Interviewer: What surface does this antibody Fv cover on its target, a bacterial polymerase beta nucleotidyltransferase domain-containing protein?

The target sequence is: MPKFDHASVWAQILQDEPQLEFAVLVGSRAKGNARADSDWDIALQWFPNLDLLAVLAATETLRRKLALALHVSVDAIDLIELRRANLAMRASVAEEGIPLAGADSLAWAHFLRRTWRDLEDFYWDRQHAA

The starting Fv is: VH: EVQLVQSGAEVKKPGSSVKVSCKASGGTFSSHVISWVRQAPGQGLEWMGGIIPVLDMINYAQKFQGRVTITADESTSTAYMELSSLRSEDTAVYYCARRSPNGRTVPIWGQGTLVTVSS VL: NFMLTQPHSVSESPGKTVTISCTRSSGDILGLFVYWYQQRPGSAPTTVIYRFNRRPSGVPDRFSGSIDSSSNSASLTISGLKTEDEADYYCQSGVSGYYAGVFGGGTKLTVL

A model of the two together, with the target as the first chain:
């Protein structure tokens, strides 16, 4: 796992999460136009062997840890599970996301390549629909 | 359309410090990786460190740990690299480069800043 | 940590094709994006390939990038060589500790 010489405590929580393949900051905070009260939008992908209940429990635990570290309500933390995300959400992550954990992982590289391939297919189909 | 403009060449004595600036114009700065890379005469490219300004997330190459400080000022879209305890082997062209952390955008390079360290 | 190894130099005649390799010492070559930079004498580097095989706008289509997983390497291929292609070429695997870049040692391309 890559180590930052300087990083926020909340980012370290994501890097220390043992069953997370990767996590990506998205939304206004990734674009640099957030307000003080803007949500923290974090897209993430868990290892594929976790069942749904394990994913939900890990996600809620992570939400509480992040809210504590960021000094915000849990309602201000928006965690987006990428295995179930639509193409529009995946596109937002691929185009504007800042990877916080797992940036050097094969899972992240494959996610990006698959998403860009699907976007090329999507735009081609719309352009050439008969 | 995106440009990185660096501060001018400097001549320094051994033991002193140098601070090089890198101003971005025409594009996003805060959410990109701003890297510092140097090239000694006749040598290859050597990564020194990088920053993501919006998160103040910083990494340094182990070789420069303790001597290099990288900062950014989002209000002026300017990154800085300061190298202390200069030696003659620090004579090099120092580049900044900008790339997206997710590989989406084309990396761009500043014009380079020659730093000469001589007694 | 890992290293990227490039040949020190390659040469070929105008009109021919050259391939410059970039071999990763440990970890999968696909695990991080690979970038290729061209540097002419006295100039700053410029990007000729990003994300393994993509060309920036303005880069001629005779430049291409590829991956060979069996040798754990990336390659830059320049077809239809021109004398203006004479330069140093560097690969970079960007994002291992994604504020950190690993550069190959560079390859001097001589044309003719």
């Amino acid at each position: 796992m890559p180590k930052f010489d300087h990083a926020s405590v909340w980012a370290q929580i994501l890097q220390d999460e043992p069953q997370l393949e990767f996590a990506v900051l998205v939304g206004s905070r990734a674009k640099g136009n957030a307000r003080a009260d803007s949500d923290w939008d974090i897209a993430l992908q868990w290892f594929p062997n976790l069942d749904l209940l394990a994913v939900l429990a890990a996600t809620e635990t992570l939400r509480r840890k992040l809210a504590l570290a960021l000094h915000v309500s849990v309602d201000a933390i928006d965690l987006i599970e990428l295995r179930r995300a639509n193409l529009a959400m995946r596109a937002s992550v691929a185009e504007e996301g800042i990877p916080l954990a797992g940036a050097d992982s094969l899972a992240w590289a494959h996610f990006l390549r698959r998403t860009w391939r699907d976007l090329e297919d999507f735009y081609w189909d719309r352009q050439h629909a008969a | 359309e995106v440009q990185l403009v660096q501060s001018g060449a400097e001549v320094k004595k051994p033991g002193s410090s140098v601070k090089v600036s890198c101003k971005a114009s025409g594009g996003t700065f805060s959410s990109h990786v701003i890297s510092w890379v140097r090239q000694a005469p006749g040598q290859g490219l050597e990564w020194m460190g990088g920053i993501i300004p919006v998160l103040d997330m910083i990494n340094y190459a182990q070789k420069f740990q303790g001597r290099v400080t990288i900062t950014a000022d989002e209000s002026t879209s300017t990154a800085y690299m300061e190298l202390s305890s200069l030696r003659s082997e620090d004579t090099a062209v120092y580049y900044c480069a900008r790339r997206s952390p997710n590989g989406r955008t084309v990396p761009i390079w500043g014009q380079g800043t020659l730093v000469t360290v001589s007694s | 940590n890992f290293m990227l190894t490039q040949p020190h130099s390659v040469s070929e005649s105008p009109g021919k094709t050259v391939t410059i390799s970039c071999t990763r010492s440990s970890g999968d070559i696909l695990g991080l994006f690979v970038y290729w930079y061209q540097q002419r004498p006295g100039s700053a580097p410029t990007t000729v390939i990003y994300r393994f095989n993509r060309r920036p706008s303005g880069v001629p289509d005779r430049f291409s990038g590829s991956i060979d997983s069996s040798s754990n390497s990336a390659s830059l291929t320049i077809s239809g060589l021109k004398t203006e292609d004479e330069a140093d070429y560097y690969c970079q695997s960007g994002v291992s500790g994604y504020y950190a870049g690993v550069f190959g040692g560079g390859t001097k391309l001589t044309v003719l």

Designer: The heavy chain runs along the target's N-terminal loop and covers a hydrophobic patch around target W10, L25 and I98. The light chain reaches the helix carrying target L106, L112 and W116. Numbering is sequential along each chain. All structures and binding effects here are computed, and none has been tested experimentally.

Interviewer: Assess whether heavy S31G+D56N damages binding.

Designer: Heavy S31 grazes target A30 and I98, and the heavy D56 backbone hydrogen-bonds to target H6. The pair does damage predicted binding, severely. The mutant has no reliable placement, so contacts cannot explain why such modest changes cost so much.

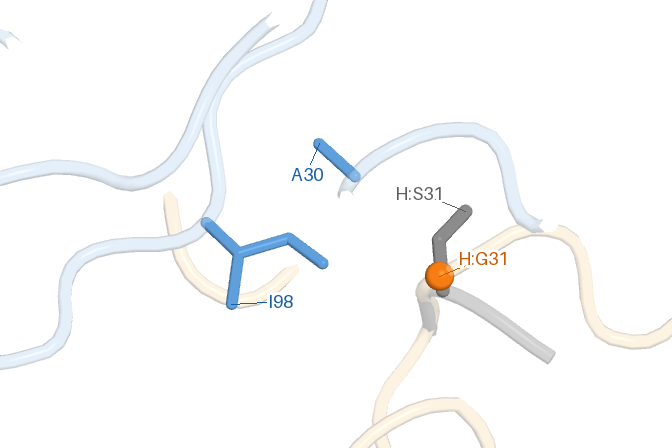
Heavy S31G is shown near target A30 and I98, with the old side chain gray, the new one orange and target residues blue. Dashes in these pictures mark polar contacts in a single prediction; the text goes by what most predictions agree on, which may be fewer bonds.

Interviewer: Explain what heavy R104Y + light G31A does to binding.

Designer: Heavy R104, in CDR-H3, rests against target E95 and W116, while light G31 only skims target L106 and its neighbours. The pair greatly enhances predicted binding, and this mutant becomes the working design. Tyrosine keeps both partners, and alanine settles against target L106. Heavy S31 also gains contact with target K31, and heavy N102 adds a hydrogen bond to the target V93 backbone. A ring beside tryptophan and a methyl beside leucine plausibly improve the fit, though their contributions cannot be separated.

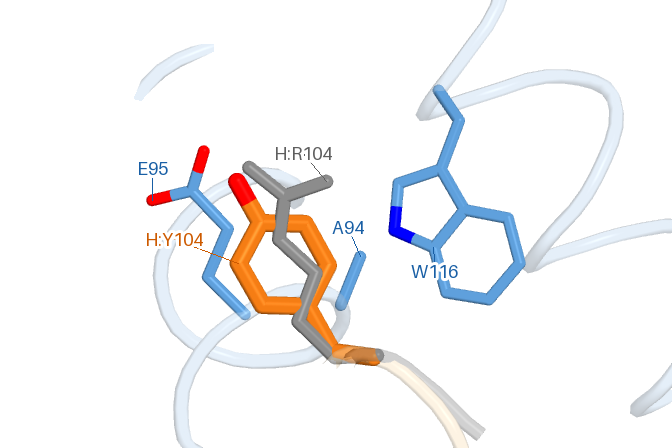
Heavy R104Y is shown with target A94, E95 and W116.

Interviewer: What does heavy N59R + light R51W do to binding?

Designer: Heavy N59 lightly brushes target K3, F4 and D5, and light R51 lies against target W116. Predicted binding weakens sharply, with no dependable complex to inspect. Either larger side chain may crowd the interface.

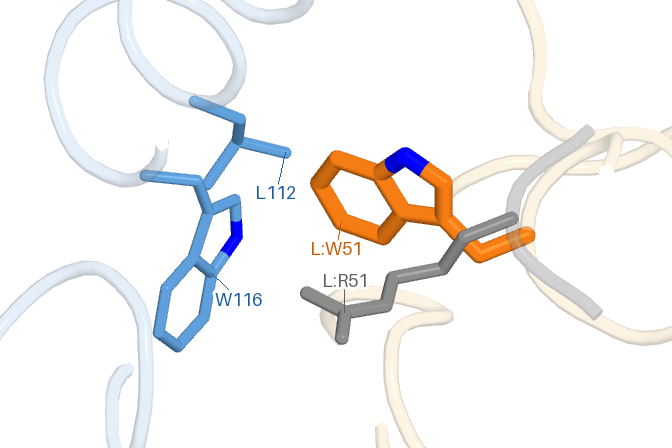
Light R51W is shown with target L112 and W116.

Interviewer: Would heavy I58V + light Y98S bind any differently from the working design?

Designer: Heavy I58 pairs its backbone with target D5 and H6 and leans on that histidine. Light Y98 touches target F4 and hydrogen-bonds to the target P99 backbone. Yes, the mutant is expected to bind far more weakly. Its position is uncertain, but serine probably cannot match tyrosine's reach, and valine offers less packing surface.

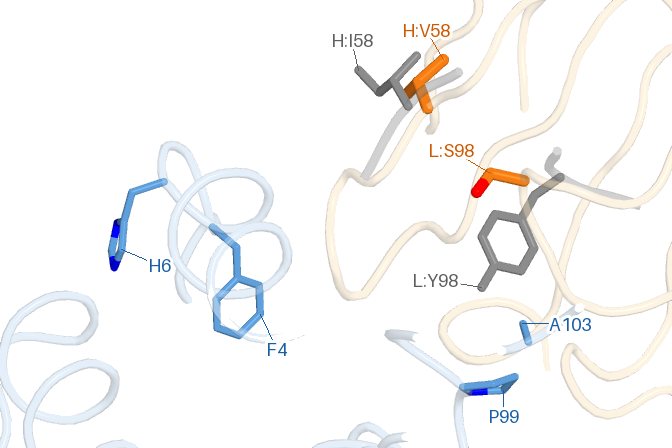
Light Y98S and heavy I58V appear with target F4, H6, P99 and A103.

Interviewer: What's the verdict on heavy V54I+Y104R?

Designer: Heavy V54 just reaches target R29, G32 and I98, and heavy Y104 sits against target E95 and W116. Unfavourable, with much weaker predicted binding. Isoleucine meets target G32, and arginine forms a salt bridge with target E95 but leaves W116. The contacts recently gained by heavy S31 and N102 disappear. This suggests that aromatic packing outweighs charge pairing here, although the isoleucine may share the blame.

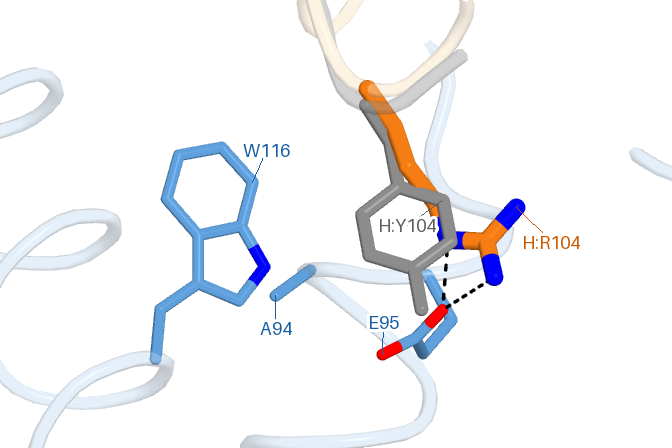
Heavy Y104R appears with target A94, E95 and W116.

Interviewer: Assess whether light F33Y+Y98H damages binding.

Designer: Light F33 contacts target L112 and W116, while light Y98 engages target F4 and P99. It does; modelled binding suffers badly, and the new contacts are unclear. The added hydroxyl may suit those hydrophobic neighbours poorly, or histidine may fall short of the target backbone.

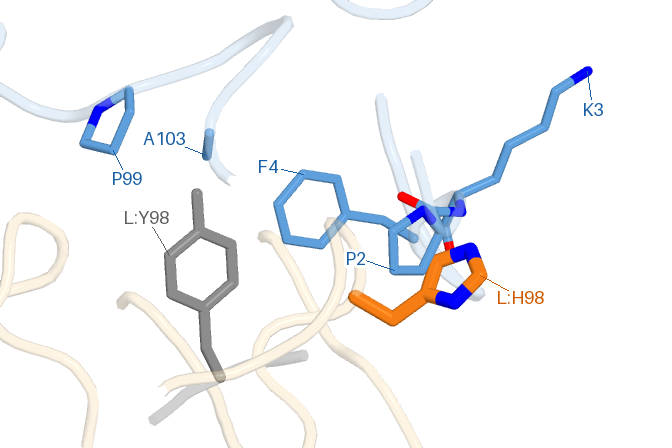
Light Y98H is laid onto the working design's pose beside target P2, F4 and P99.

Interviewer: Explain what heavy L55G+D56S does to binding.

Designer: Heavy L55, in CDR-H2, nestles among target W10, L25 and I98, while heavy D56 now hardly meets target H6. The pair greatly impairs predicted binding. No convincing arrangement emerges, but glycine presumably leaves the hydrophobic patch uncovered and loosens the loop.

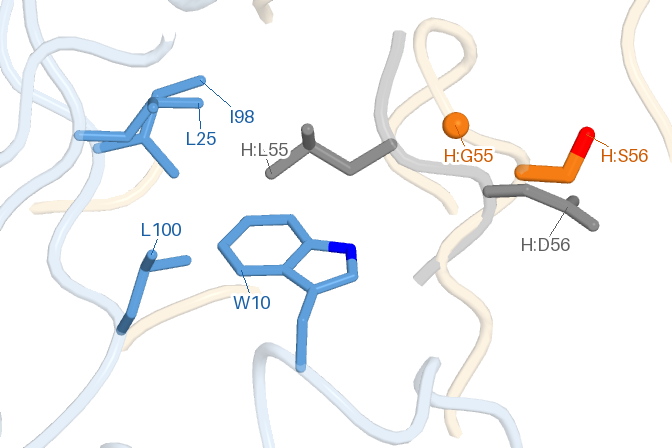
Heavy L55G+D56S is laid onto the working design's pose beside target W10, L25, I98 and L100.

Interviewer: What does heavy L55M + light Y99L do to binding?

Designer: Heavy L55 covers that same patch, and light Y99 rests on target P2 and F4. Computed binding falls steeply, leaving the geometry unresolved. Both replacements are hydrophobic, so shape may matter: methionine lacks leucine's branch, and leucine lacks tyrosine's flat ring.

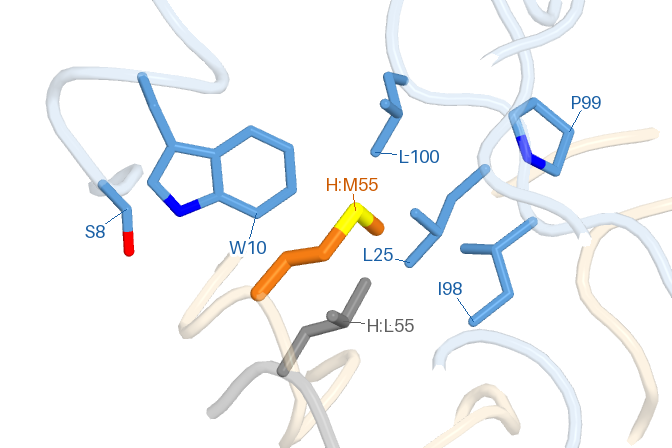
Heavy L55M is shown among target W10, L25, I98 and L100.

Interviewer: Would heavy M57A + light A31D change how the Fv binds?

Designer: Heavy M57 spans target F4, A7, A11 and L100, and light A31 touches target L106. Yes, predicted binding is far weaker. Without a trustworthy structure, I can only infer that alanine leaves a cavity or that aspartate's charge sits badly against leucine.

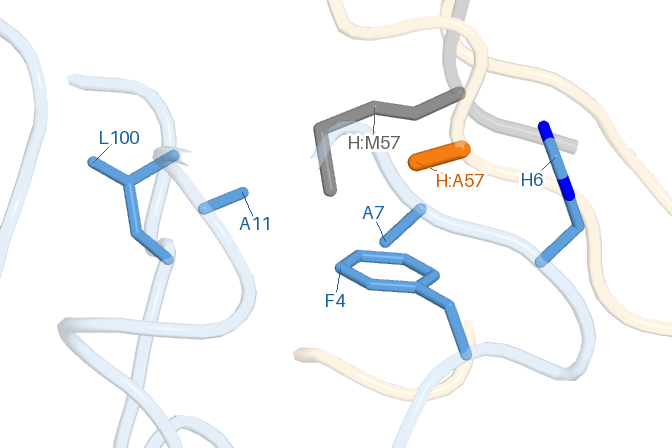
Heavy M57A appears with target F4, A7, A11 and L100.

Interviewer: What's the verdict on heavy I58G + light L32N?

Designer: Heavy I58 holds target D5 and H6 backbone to backbone, and light L32 lies against target D104. Unfavourable, with a large predicted loss and no well-defined binding mode. Glycine can still make backbone hydrogen bonds, but its flexibility may make them costlier, and asparagine may pack less well than leucine.

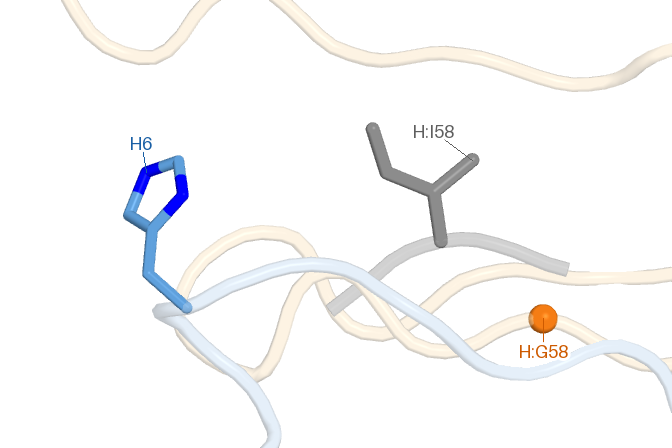
Heavy I58G is shown beside target H6.

Interviewer: Assess whether heavy Y104M + light Y99L damages binding.

Designer: The heavy tyrosine contacts target E95 and W116, and the light one target P2 and F4. It does; predicted binding suffers greatly. Methionine retains only target W116, and leucine only target F4. Heavy N102 loses its hydrogen bonds to target V93 and G97, and light F33 leaves target W116. New packing by heavy D56 and light R54 apparently cannot make up for these losses.

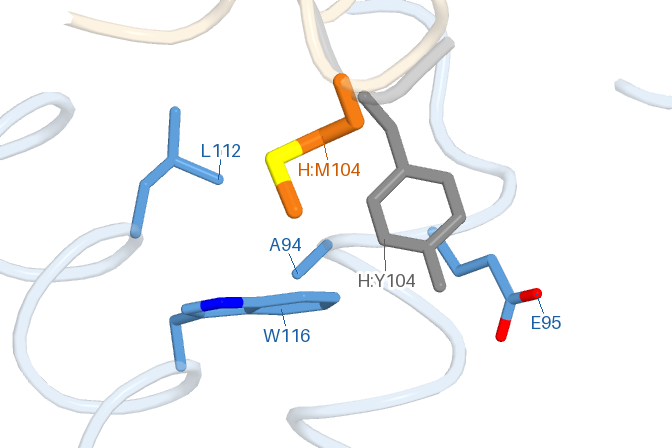
Heavy Y104M appears with target A94, E95, L112 and W116.

Interviewer: Explain what light L30E+N53D does to binding.

Designer: Light L30, in CDR-L1, leans on target R113, while light N53 has no consistent partner. The pair enhances predicted binding, and both mutations join the working design. Glutamate hydrogen-bonds to target H110, and light F33 and F52 now meet target R113. An acidic group plausibly suits this histidine and arginine neighbourhood. Aspartate makes no steady contact, though its charge could help from a distance.

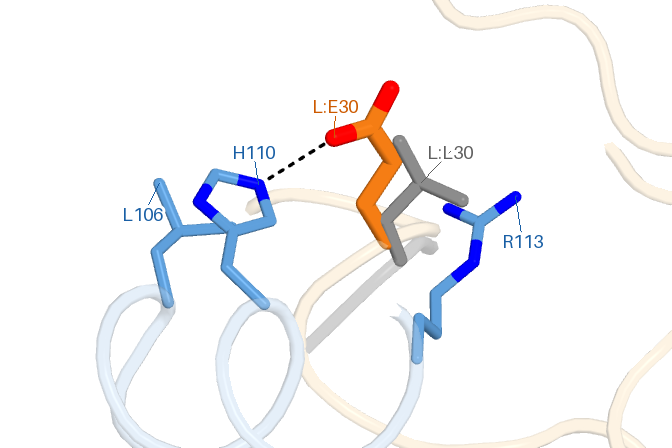
Light L30E is shown with target L106, H110 and R113.

Interviewer: What does heavy Y104M + light F52W do to binding?

Designer: Heavy Y104 still touches target E95 and W116, and light F52 touches target R113. The pair weakens predicted binding. Both replacements keep those partners, and tryptophan adds target A109. However, light F33 loses target R113, and heavy N102 shifts a hydrogen bond from the backbone of target V93 to that of E95. These rearrangements may matter, but the contacts give no clear explanation.

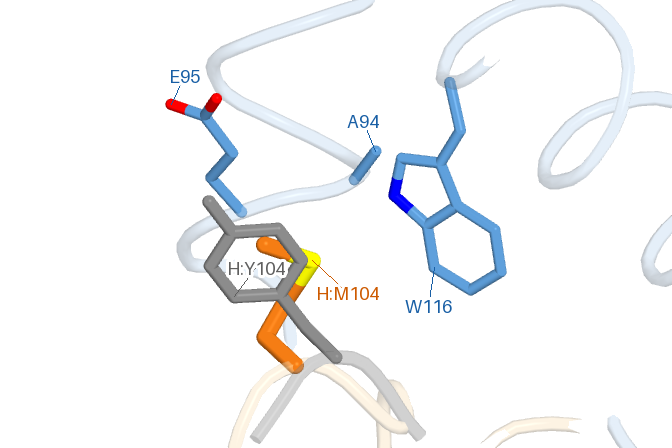
Heavy Y104M is shown with target A94, E95 and W116.

Interviewer: Would heavy S31W + light Y98I bind any differently?

Designer: Heavy S31 meets target K31, and light Y98 now rests on target P2. Yes, far more weakly in the prediction, with no settled placement. Tryptophan may be too bulky for the serine's site, or isoleucine may substitute poorly for a ring.

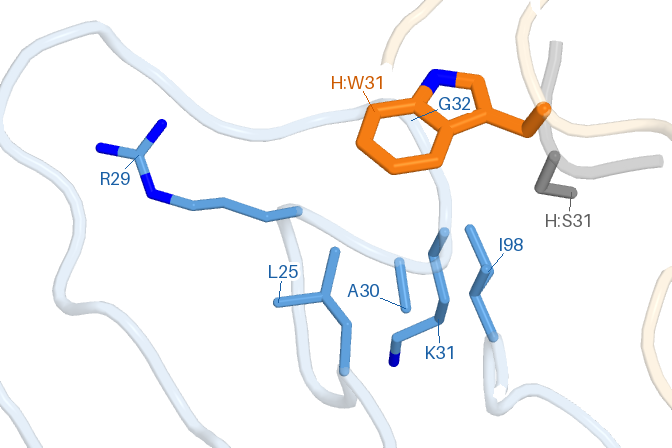
Heavy S31W appears near target R29, A30, K31 and I98.

Interviewer: What's the verdict on heavy I58S+Y104H?

Designer: Heavy I58 combines backbone pairing with packing against target H6, and heavy Y104 contacts target E95 and W116. Unfavourable, with much weaker predicted binding. Histidine keeps both partners, while serine keeps the backbone bonds but loses the packing. Light Y98 gains target L100, but heavy L55 loses target W10, and light F33 and F52 lose target R113. Backbone pairing alone may be insufficient, though the smaller, more polar histidine could also contribute.

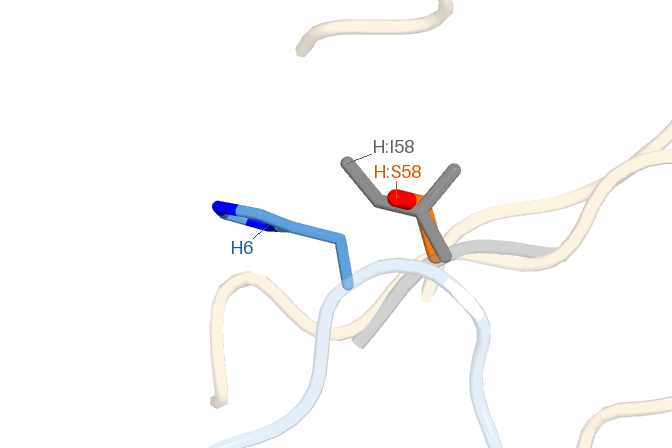
Heavy I58S is shown beside target H6.

Interviewer: Which design comes out best overall?

Designer: The one carrying heavy R104Y and light L30E+G31A+N53D. It is predicted to bind far better than the starting Fv, and its interface is modelled with confidence.

Its sequence is: VH: EVQLVQSGAEVKKPGSSVKVSCKASGGTFSSHVISWVRQAPGQGLEWMGGIIPVLDMINYAQKFQGRVTITADESTSTAYMELSSLRSEDTAVYYCARRSPNGYTVPIWGQGTLVTVSS VL: NFMLTQPHSVSESPGKTVTISCTRSSGDIEALFVYWYQQRPGSAPTTVIYRFDRRPSGVPDRFSGSIDSSSNSASLTISGLKTEDEADYYCQSGVSGYYAGVFGGGTKLTVL

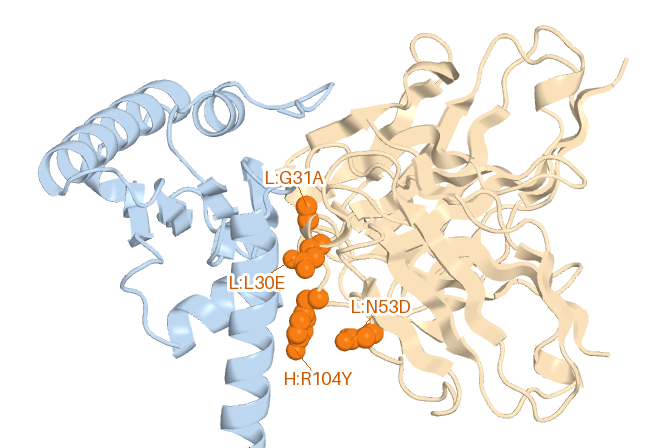
The whole final complex shows the target in pale blue and the binder in pale orange, with side chains that differ from the start as orange spheres.

Interviewer: What does this target want from a binder?

Designer: The predictions favour a CDR-H2 that pairs with the target's N-terminal backbone and supplies well-fitted hydrophobic side chains at heavy L55, M57 and I58. In CDR-H3, they favour heavy Y104 against target E95 and W116, with heavy N102 hydrogen-bonding to the nearby backbone. Along the target helix, they favour small light A31 beside target L106, acidic light E30 beside target H110, and aromatic light F33 and F52 around target R113.

They argue against trimming the hydrophobic anchors, replacing light Y98 or Y99, or adding bulk at heavy S31, heavy N59 or light R51. Because the mutations come in pairs, each preference at a single position remains an inference.